Researcher: The surface this minibinder covers is a stretch of helices and loops on a zinc ribbon domain-containing protein, with nonpolar side chains lying among charged ones.

The target sequence is: MLKIPGFGNTQPLAGITATSRLMTDELKKYLLEQCRQWMLPEEIRALSRGGLTEHGEKTTREIAEKEKKETLTDFKIERMYGFNDPKTNELVNLGHEKMLSTIAQRLLERQGDSIVNKCTKCNKLTRTPNAKQCRHCGHDWH

The starting binder, 68 residues long, is: SEELFEKILSLARNDLEAYRELVDELAAEYGLSERALLGAKADIDDGEDDEKRLYARVLLDQVEKNAQ

Predicted structure:
């Protein structure tokens, strides 16, 4: 059995990443809602599948058949949801909470602090990565 | 209902800011999970019209299930 030090009972490994070990609910929500442009396709598909009912693919195909038009093809459904994509399925199979934390953590690890837009005056997260005014204190840094 | 579907779809086509606000309002009113909220917002910006229709139907399905 291959054992990696720090797995299991040691917490200091939280500091191995270049970023803060603590991800607040606010930062997680910001990453998942506003940082989609930096997500991998499988991450976007995994999030889209999170919007499906608990019945998953069957329910989606039933809804698609109700909308049955020549334009909504199996190719487009696969592009949207990745039901046959192993990388998408790996993320979905983690379960909802772990999937979300994994996607958010990977975003932050790949992109670093550059995508985390904070007000320079009050240090709170802005609404979007490109915001030039703080929604909390009104500070403007155009 | 079909009225809500048409509202969701119209916003998805024409006003993505309002669409996102409607998703937040529906989530609060009907108790949609974080999972449902994030799925409704995932790739809406880049979707073709038929993809937006499917997103709108999936969202409505979740609203209706949570309503009763």
């Amino acid at each position: 059995m291959l054992k990696i030090p720090g797995f299991g009972n040691t917490q200091p490994l939280a500091g191995i990443t270049a970023t803060s070990r603590l991800m607040t609910d606010e930062l997680k929500k910001y990453l998942l809602e506003q940082c989609r442009q930096w997500m991998l396709p499988e991450e976007i598909r995994a999030l889209s599948r999170g919007g499906l009912t608990e019945h998953g693919e069957k329910t989606t195909r039933e809804i698609a058949e109700k909308e049955k038009k020549e334009t909504l093809t199996d190719f487009k459904i696969e592009r949207m949801y990745g039901f046959n994509d192993p990388k998408t399925n790996e993320l979905v199979n983690l379960g909802h909470e772990k999937m979300l934390s994994t996607i958010a953590q990977r975003l932050l690890e790949r992109q670093g602090d550059s995508i985390v837009n904070k007000c320079t005056k009050c240090n709170k997260l802005t609404r979007t990565p490109n915001a030039k005014q703080c929604r909390h204190c009104g500070h403007d840094w155009h | 209902s079909e009225e809500l579907f048409e509202k969701i779809l119209s916003l998805a086509r024409n006003d993505l800011e309002a669409y996102r606000e409607l998703v937040d309002e529906l989530a609060a009113e009907y108790g949609l999970s974080e999972r449902a909220l994030l799925g409704a917002k995932a790739d809406i910006d880049d979707g073709e019209d038929d993809e937006k229709r499917l997103y709108a139907r999936v969202l409505l399905d979740q609203v209706e299930k949570n309503a009763q």

How do they meet?

Modeller: Mainly through the binder's third and fourth helices. Binder Leu38 rests against target Leu32 and Leu100, and binder Leu54 sits among target Ile63, Ala64, Leu72, Met80 and Tyr81, with salt bridges nearby. All structures and binding outcomes here are computed predictions, not measurements.

Researcher: Does arginine in place of binder Glu34, with glutamate in place of Asp43, compromise binding?

Modeller: Yes, predicted binding weakens, so the start remains the incumbent, our best design so far. In helix 3, position 34 escapes the like charge of target Glu97, but loses contact with target Leu100 and meets another like charge in Lys29. Either acid at 43 touches target Ile44, which makes the arginine the likelier cause.

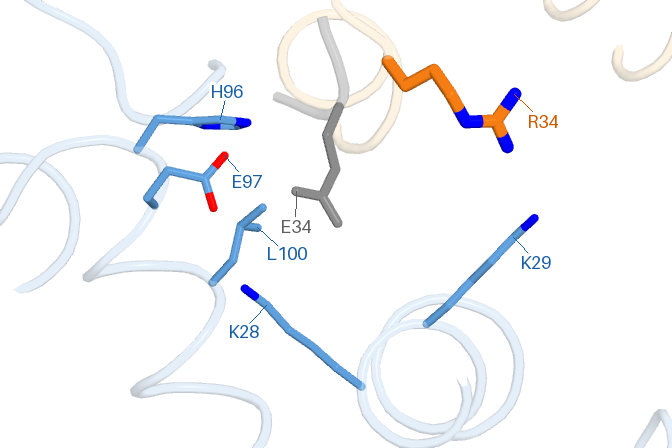
Arginine in place of binder Glu34 near target Lys29, Glu97 and Leu100, with the old side chain gray, the new one orange and target residues blue. Dashes in these pictures mark polar contacts in a single prediction; some don't hold up in repeat predictions, and the text doesn't count them.

Researcher: Does affinity improve with tryptophan in place of binder Lys41, isoleucine in place of Glu51 and leucine in place of Asp61?

Modeller: No, predicted affinity drops sharply. Lys41 in helix 3 and Glu51 in helix 4 pair with target Glu33 and Arg79 respectively, while Asp61 touches target Ile63. The variant cannot be placed reliably, but uncharged replacements cannot keep those salt bridges, a plausible cost.

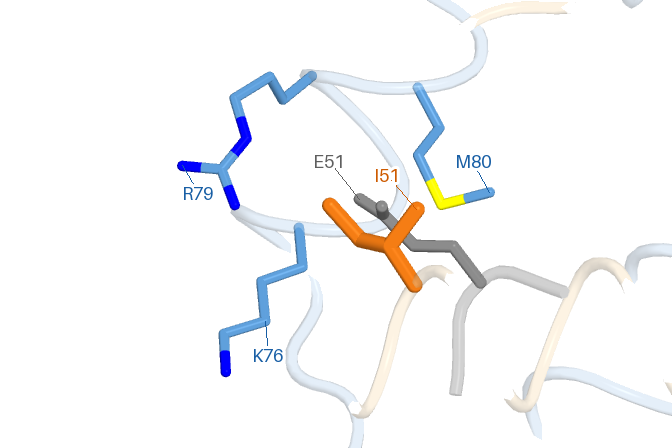
Isoleucine in place of binder Glu51, near target Lys76, Arg79 and Met80.

Researcher: How does the variant rank with tryptophan in place of binder Glu17, methionine in place of Arg53 and glutamine in place of Arg57?

Modeller: Far below the incumbent in predicted binding. Glu17 in helix 2 pairs with target Arg127, and both helix 4 arginines pair with target Glu67. Removing these charges probably hurts, although the new contacts are too uncertain to describe.

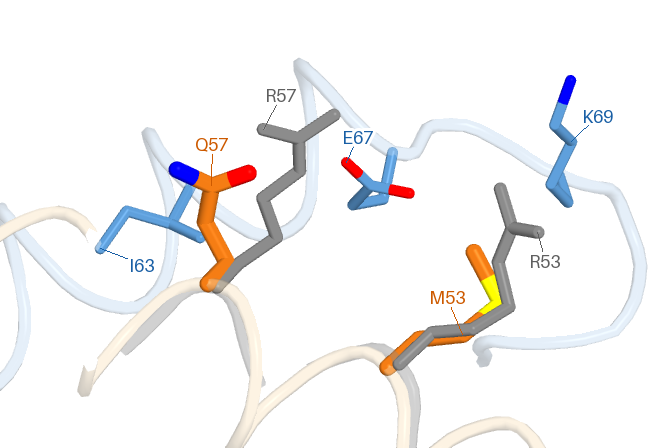
Methionine and glutamine in place of binder Arg53 and Arg57, overlaid on the incumbent's pose near target Ile63, Glu67 and Lys69.

Researcher: Are tyrosine in place of binder Ala42 and arginine in place of Leu54 tolerated?

Modeller: No, much of the predicted affinity is lost. Ala42 in helix 3 fits against target Leu47, and Leu54 occupies the nonpolar patch around target Met80. No dependable arrangement emerges; tyrosine may crowd the first site, and arginine may bury a charge in the second.

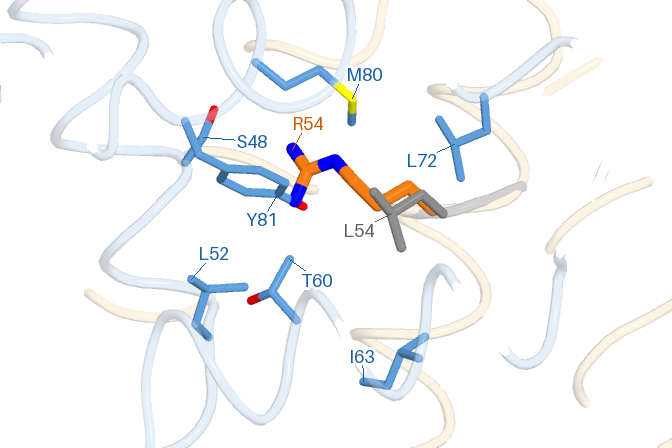
Arginine in place of binder Leu54, overlaid on the incumbent's pose near target Ile63, Leu72, Met80 and Tyr81.

Researcher: Is binding compromised by tryptophan in place of binder Glu34, glutamine in place of Tyr55 and leucine in place of Arg57?

Modeller: Yes, severely, in the prediction. In the incumbent, Glu34 touches target Leu100, Tyr55 in helix 4 lies against target Met80, and Arg57 pairs with target Glu67. Losing the tyrosine ring and the salt bridge could both matter, but the variant's placement is unresolved.

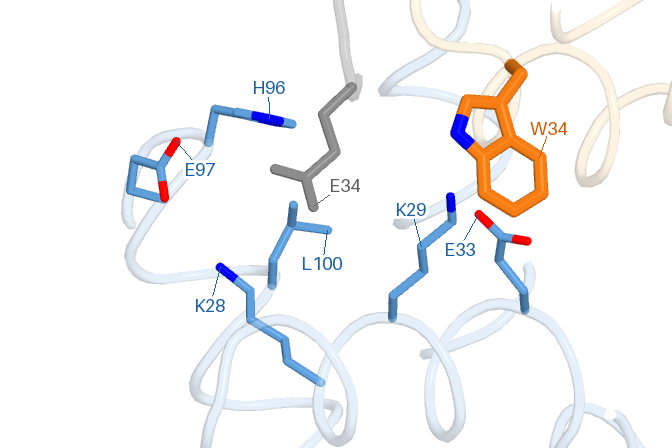
Tryptophan in place of binder Glu34, overlaid on the incumbent's pose near target Lys29, Glu97 and Leu100.

Researcher: Tell me whether arginine in place of binder Leu37, with glycine in place of Ala42, improves affinity.

Modeller: Yes, predicted affinity improves, and this becomes the incumbent. Leu37 in helix 3 only grazes target Glu33, whereas arginine forms a salt bridge with it. Gly42 keeps the backbone hydrogen bond to target Arg36 but gives up target Leu47, and binder Asp45 loses its bridge to Arg36. The new charge pair may outweigh those losses.

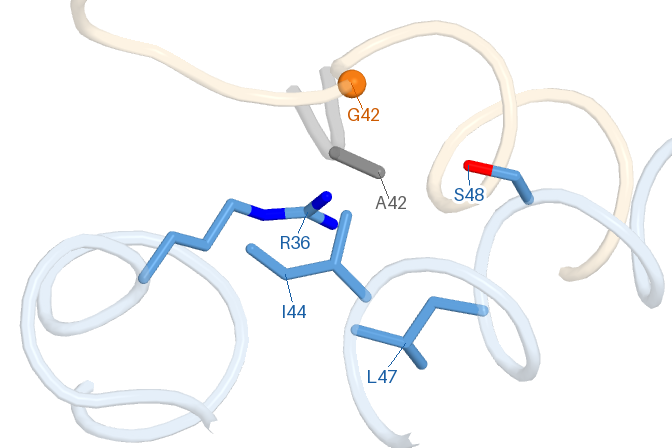
Glycine in place of binder Ala42, near target Arg36 and Leu47.

Researcher: Where does glutamine in place of binder Glu17, with arginine in place of Glu51, rank?

Modeller: Below the incumbent in modelled binding. Gln17 loses the bridge to target Arg127. Arg51 still touches target Met80 but puts a positive charge beside target Arg79, presumably turning attraction into repulsion.

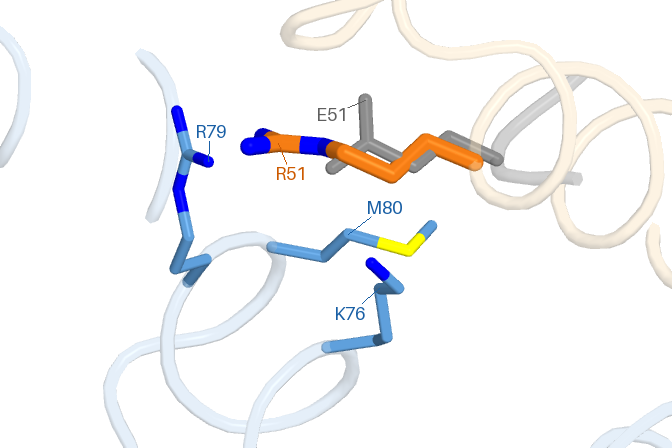
Arginine in place of binder Glu51, near target Arg79 and Met80.

Researcher: Can the binder tolerate glutamine in place of Lys41 and valine in place of Glu51?

Modeller: No, computed affinity falls. Gln41 lies against target Arg36 and Val51 against target Met80, but their bridges to target Glu33 and Arg79 are gone. Helix 4 contacts also shift, with binder Leu54 losing target Ala64. Packing alone apparently does not replace the charge pairs.

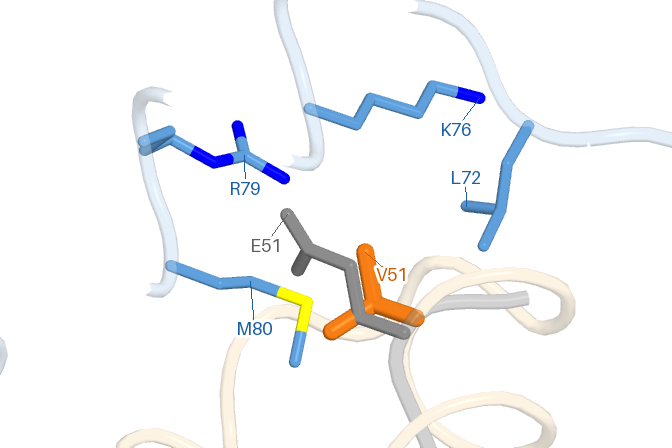
Valine in place of binder Glu51, near target Arg79 and Met80.

Researcher: Does binding suffer with lysine in place of binder Glu17, aspartate in place of Glu51 and methionine in place of Leu54?

Modeller: Yes, it is predicted to suffer greatly. Without a trustworthy structure, the reasons are conjecture: lysine could repel target Arg127, the shorter aspartate may not reach target Arg79, and methionine may fit leucine's nonpolar patch poorly.

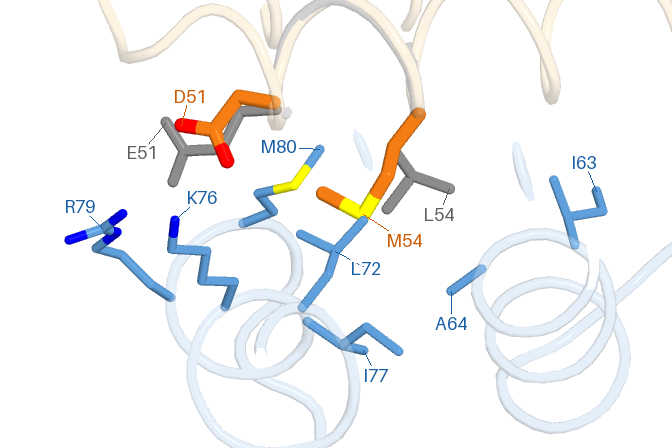
Aspartate and methionine in place of binder Glu51 and Leu54, overlaid on the incumbent's pose near target Ile63, Arg79 and Met80.

Researcher: Is affinity improved by serine in place of binder Arg35, glutamine in place of Glu48 and leucine in place of Gln62?

Modeller: Yes, predicted affinity rises, and all three carry forward. In helix 3, Ser35 touches target His96 as arginine does but adds a hydrogen bond, while binder Ala36 gains a backbone hydrogen bond with target Gly50. A smaller residue may allow a closer approach. In the binder's loop, Gln48 trades salt bridges for a hydrogen bond to target Lys76. Leu62 in helix 4 rests on target Gly51 instead of bonding to its backbone. No single substitution can take the credit.

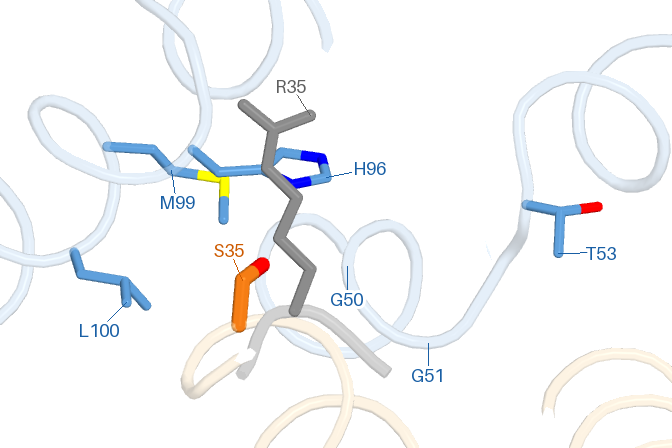
Serine in place of binder Arg35, near target Gly50 and His96.

Researcher: How should alanine in place of binder Gly42, with glutamate in place of Gln48, be ranked?

Modeller: Above the incumbent in predicted binding, so both reversions stay. Ala42 regains target Leu47, and Glu48 restores a salt bridge with target Lys76. These seem to outweigh lost backbone hydrogen bonds to target Arg36 and binder Leu62's looser contact with target Gly51. A winning variant can thus contain substitutions worth undoing.

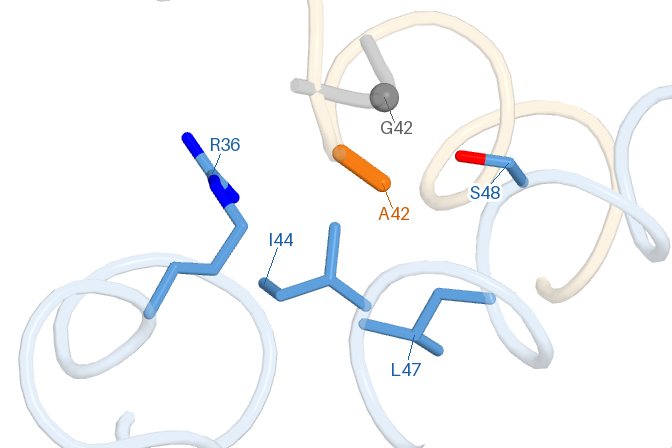
Alanine in place of binder Gly42, near target Arg36 and Leu47.

Researcher: Is serine in place of binder Ala42 tolerated, together with tyrosine in place of Phe5?

Modeller: No, predicted affinity is lost. Ser42 keeps target Leu47 and adds hydrogen bonds to target Arg36 and Ser48, while position 5 in helix 1 has no lasting target contact either way. The contacts do not explain this result.

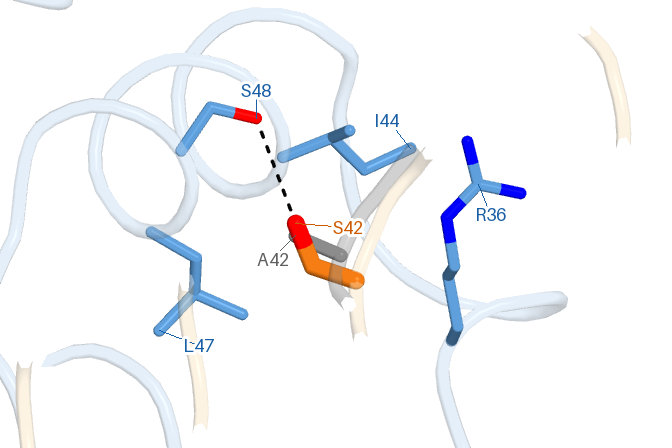
Serine in place of binder Ala42, near target Arg36, Leu47 and Ser48.

Researcher: Do histidine in place of binder Gly39, isoleucine in place of Asp50 and asparagine in place of Arg53 compromise binding?

Modeller: Yes, the predicted loss is large. Asp50 in helix 4 hydrogen-bonds to target Thr71 and pairs with Lys76, which isoleucine's side chain cannot do. Asparagine lacks Arg53's charge for target Glu67. Gly39 in helix 3 skims target Leu47, Ser48 and Gly51, where histidine may not fit. The new geometry is uncertain.

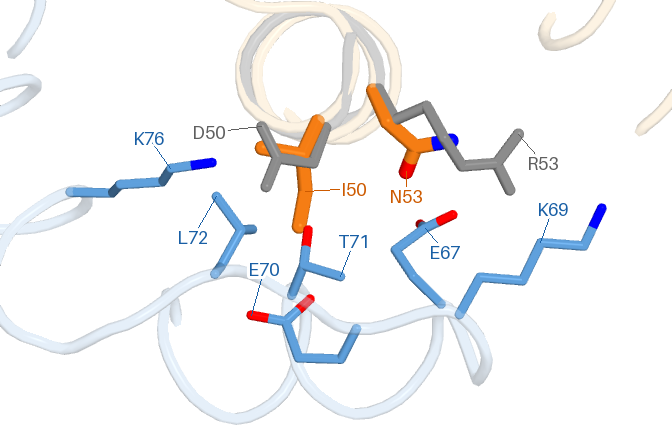
Isoleucine and asparagine in place of binder Asp50 and Arg53, overlaid on the incumbent's pose near target Glu67, Thr71 and Lys76.

Researcher: Does alanine in place of binder Tyr55, with glutamine in place of Leu62, raise affinity?

Modeller: No, expected affinity drops. The tyrosine ring covers target Met80 and Tyr81, which alanine scarcely reaches. Position 62 only brushes the target with either residue, so the missing ring is the likelier cause.

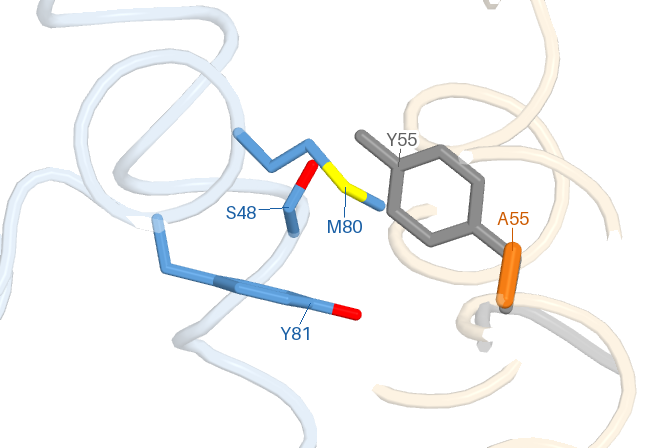
Alanine in place of binder Tyr55, near target Met80 and Tyr81.

Researcher: Where would you rank tyrosine in place of binder Arg20, lysine in place of Asp43 and alanine in place of Tyr55?

Modeller: Below the incumbent in computed binding. Tyr20 in helix 2 replaces a like charge near target Arg36 with a hydrogen bond to it. However, Lys43 largely loses target Ile44, and Ala55 again hardly reaches target Met80 and Tyr81. The lost packing seems to dominate.

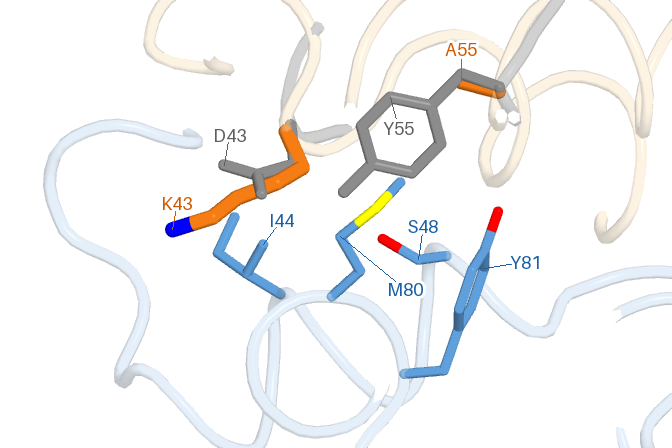
Lysine and alanine in place of binder Asp43 and Tyr55, near target Ile44, Met80 and Tyr81.

Researcher: Are tyrosine in place of binder Arg20, histidine in place of Asp61 and glutamine in place of Leu62 tolerated?

Modeller: Yes, predicted affinity even improves, and all three are kept. Tyr20 again bonds to target Arg36. His61 in helix 4 lies against target Thr59 and Ile63, whereas the incumbent's aspartate has no stable contact. Gln62 hydrogen-bonds to the backbone of target Gly50, and binder Ser35 to that of Gly51. Tyr20 and Gln62 each also appear in a losing variant with Ala55, which strengthens the suspicion against that alanine.

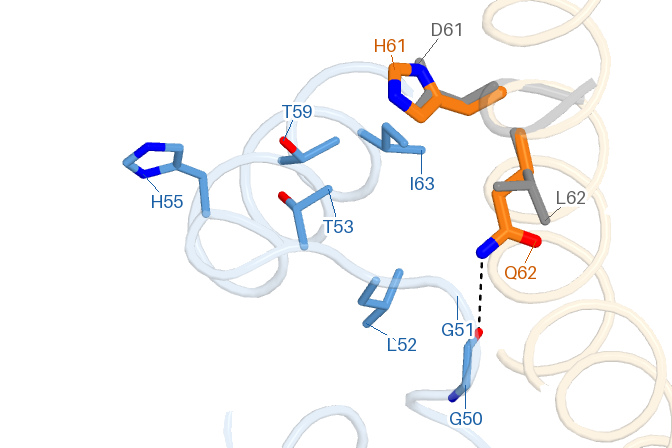
Histidine and glutamine in place of binder Asp61 and Leu62, near target Gly50, Thr59 and Ile63.

Researcher: Which design is best overall?

Modeller: This last variant, predicted to bind far better than the start, from which it differs by Tyr20, Ser35, Arg37 and His61. Its interface is modelled with confidence.

Its sequence is: SEELFEKILSLARNDLEAYYELVDELAAEYGLSESARLGAKADIDDGEDDEKRLYARVLLHQVEKNAQ

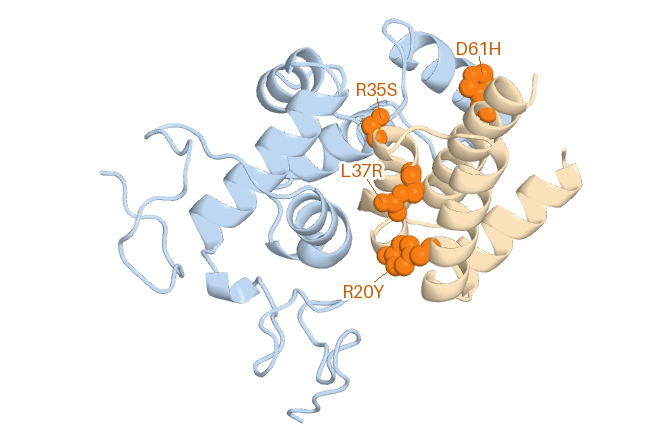
The final complex, with the target pale blue, the binder pale orange and side chains that differ from the start as orange spheres.

Researcher: What does this target want from a binder?

Modeller: The predictions favor nonpolar packing supported by matched charges, though substitutions come in groups, so individual roles are inferred. The packing comes from binder Leu38 on target Leu32 and Leu100, a small Ala42 on target Leu47, Leu54 among target Ile63, Leu72 and Met80, and an aromatic Tyr55 over target Met80 and Tyr81.

They favor acids at binder positions 48, 50 and 51, facing target Lys76 and Arg79, and bases at 37 and 41 for target Glu33 and at 53 and 57 for target Glu67. Neutral hydrogen-bonding side chains appear to suit binder positions 20, 35 and 62, and histidine suits 61.

They disfavor variants that put charge at binder position 54, add bulk at 39 or 42, strip the ring from 55, or remove or reverse the charges at 50, 51, 53 and 57.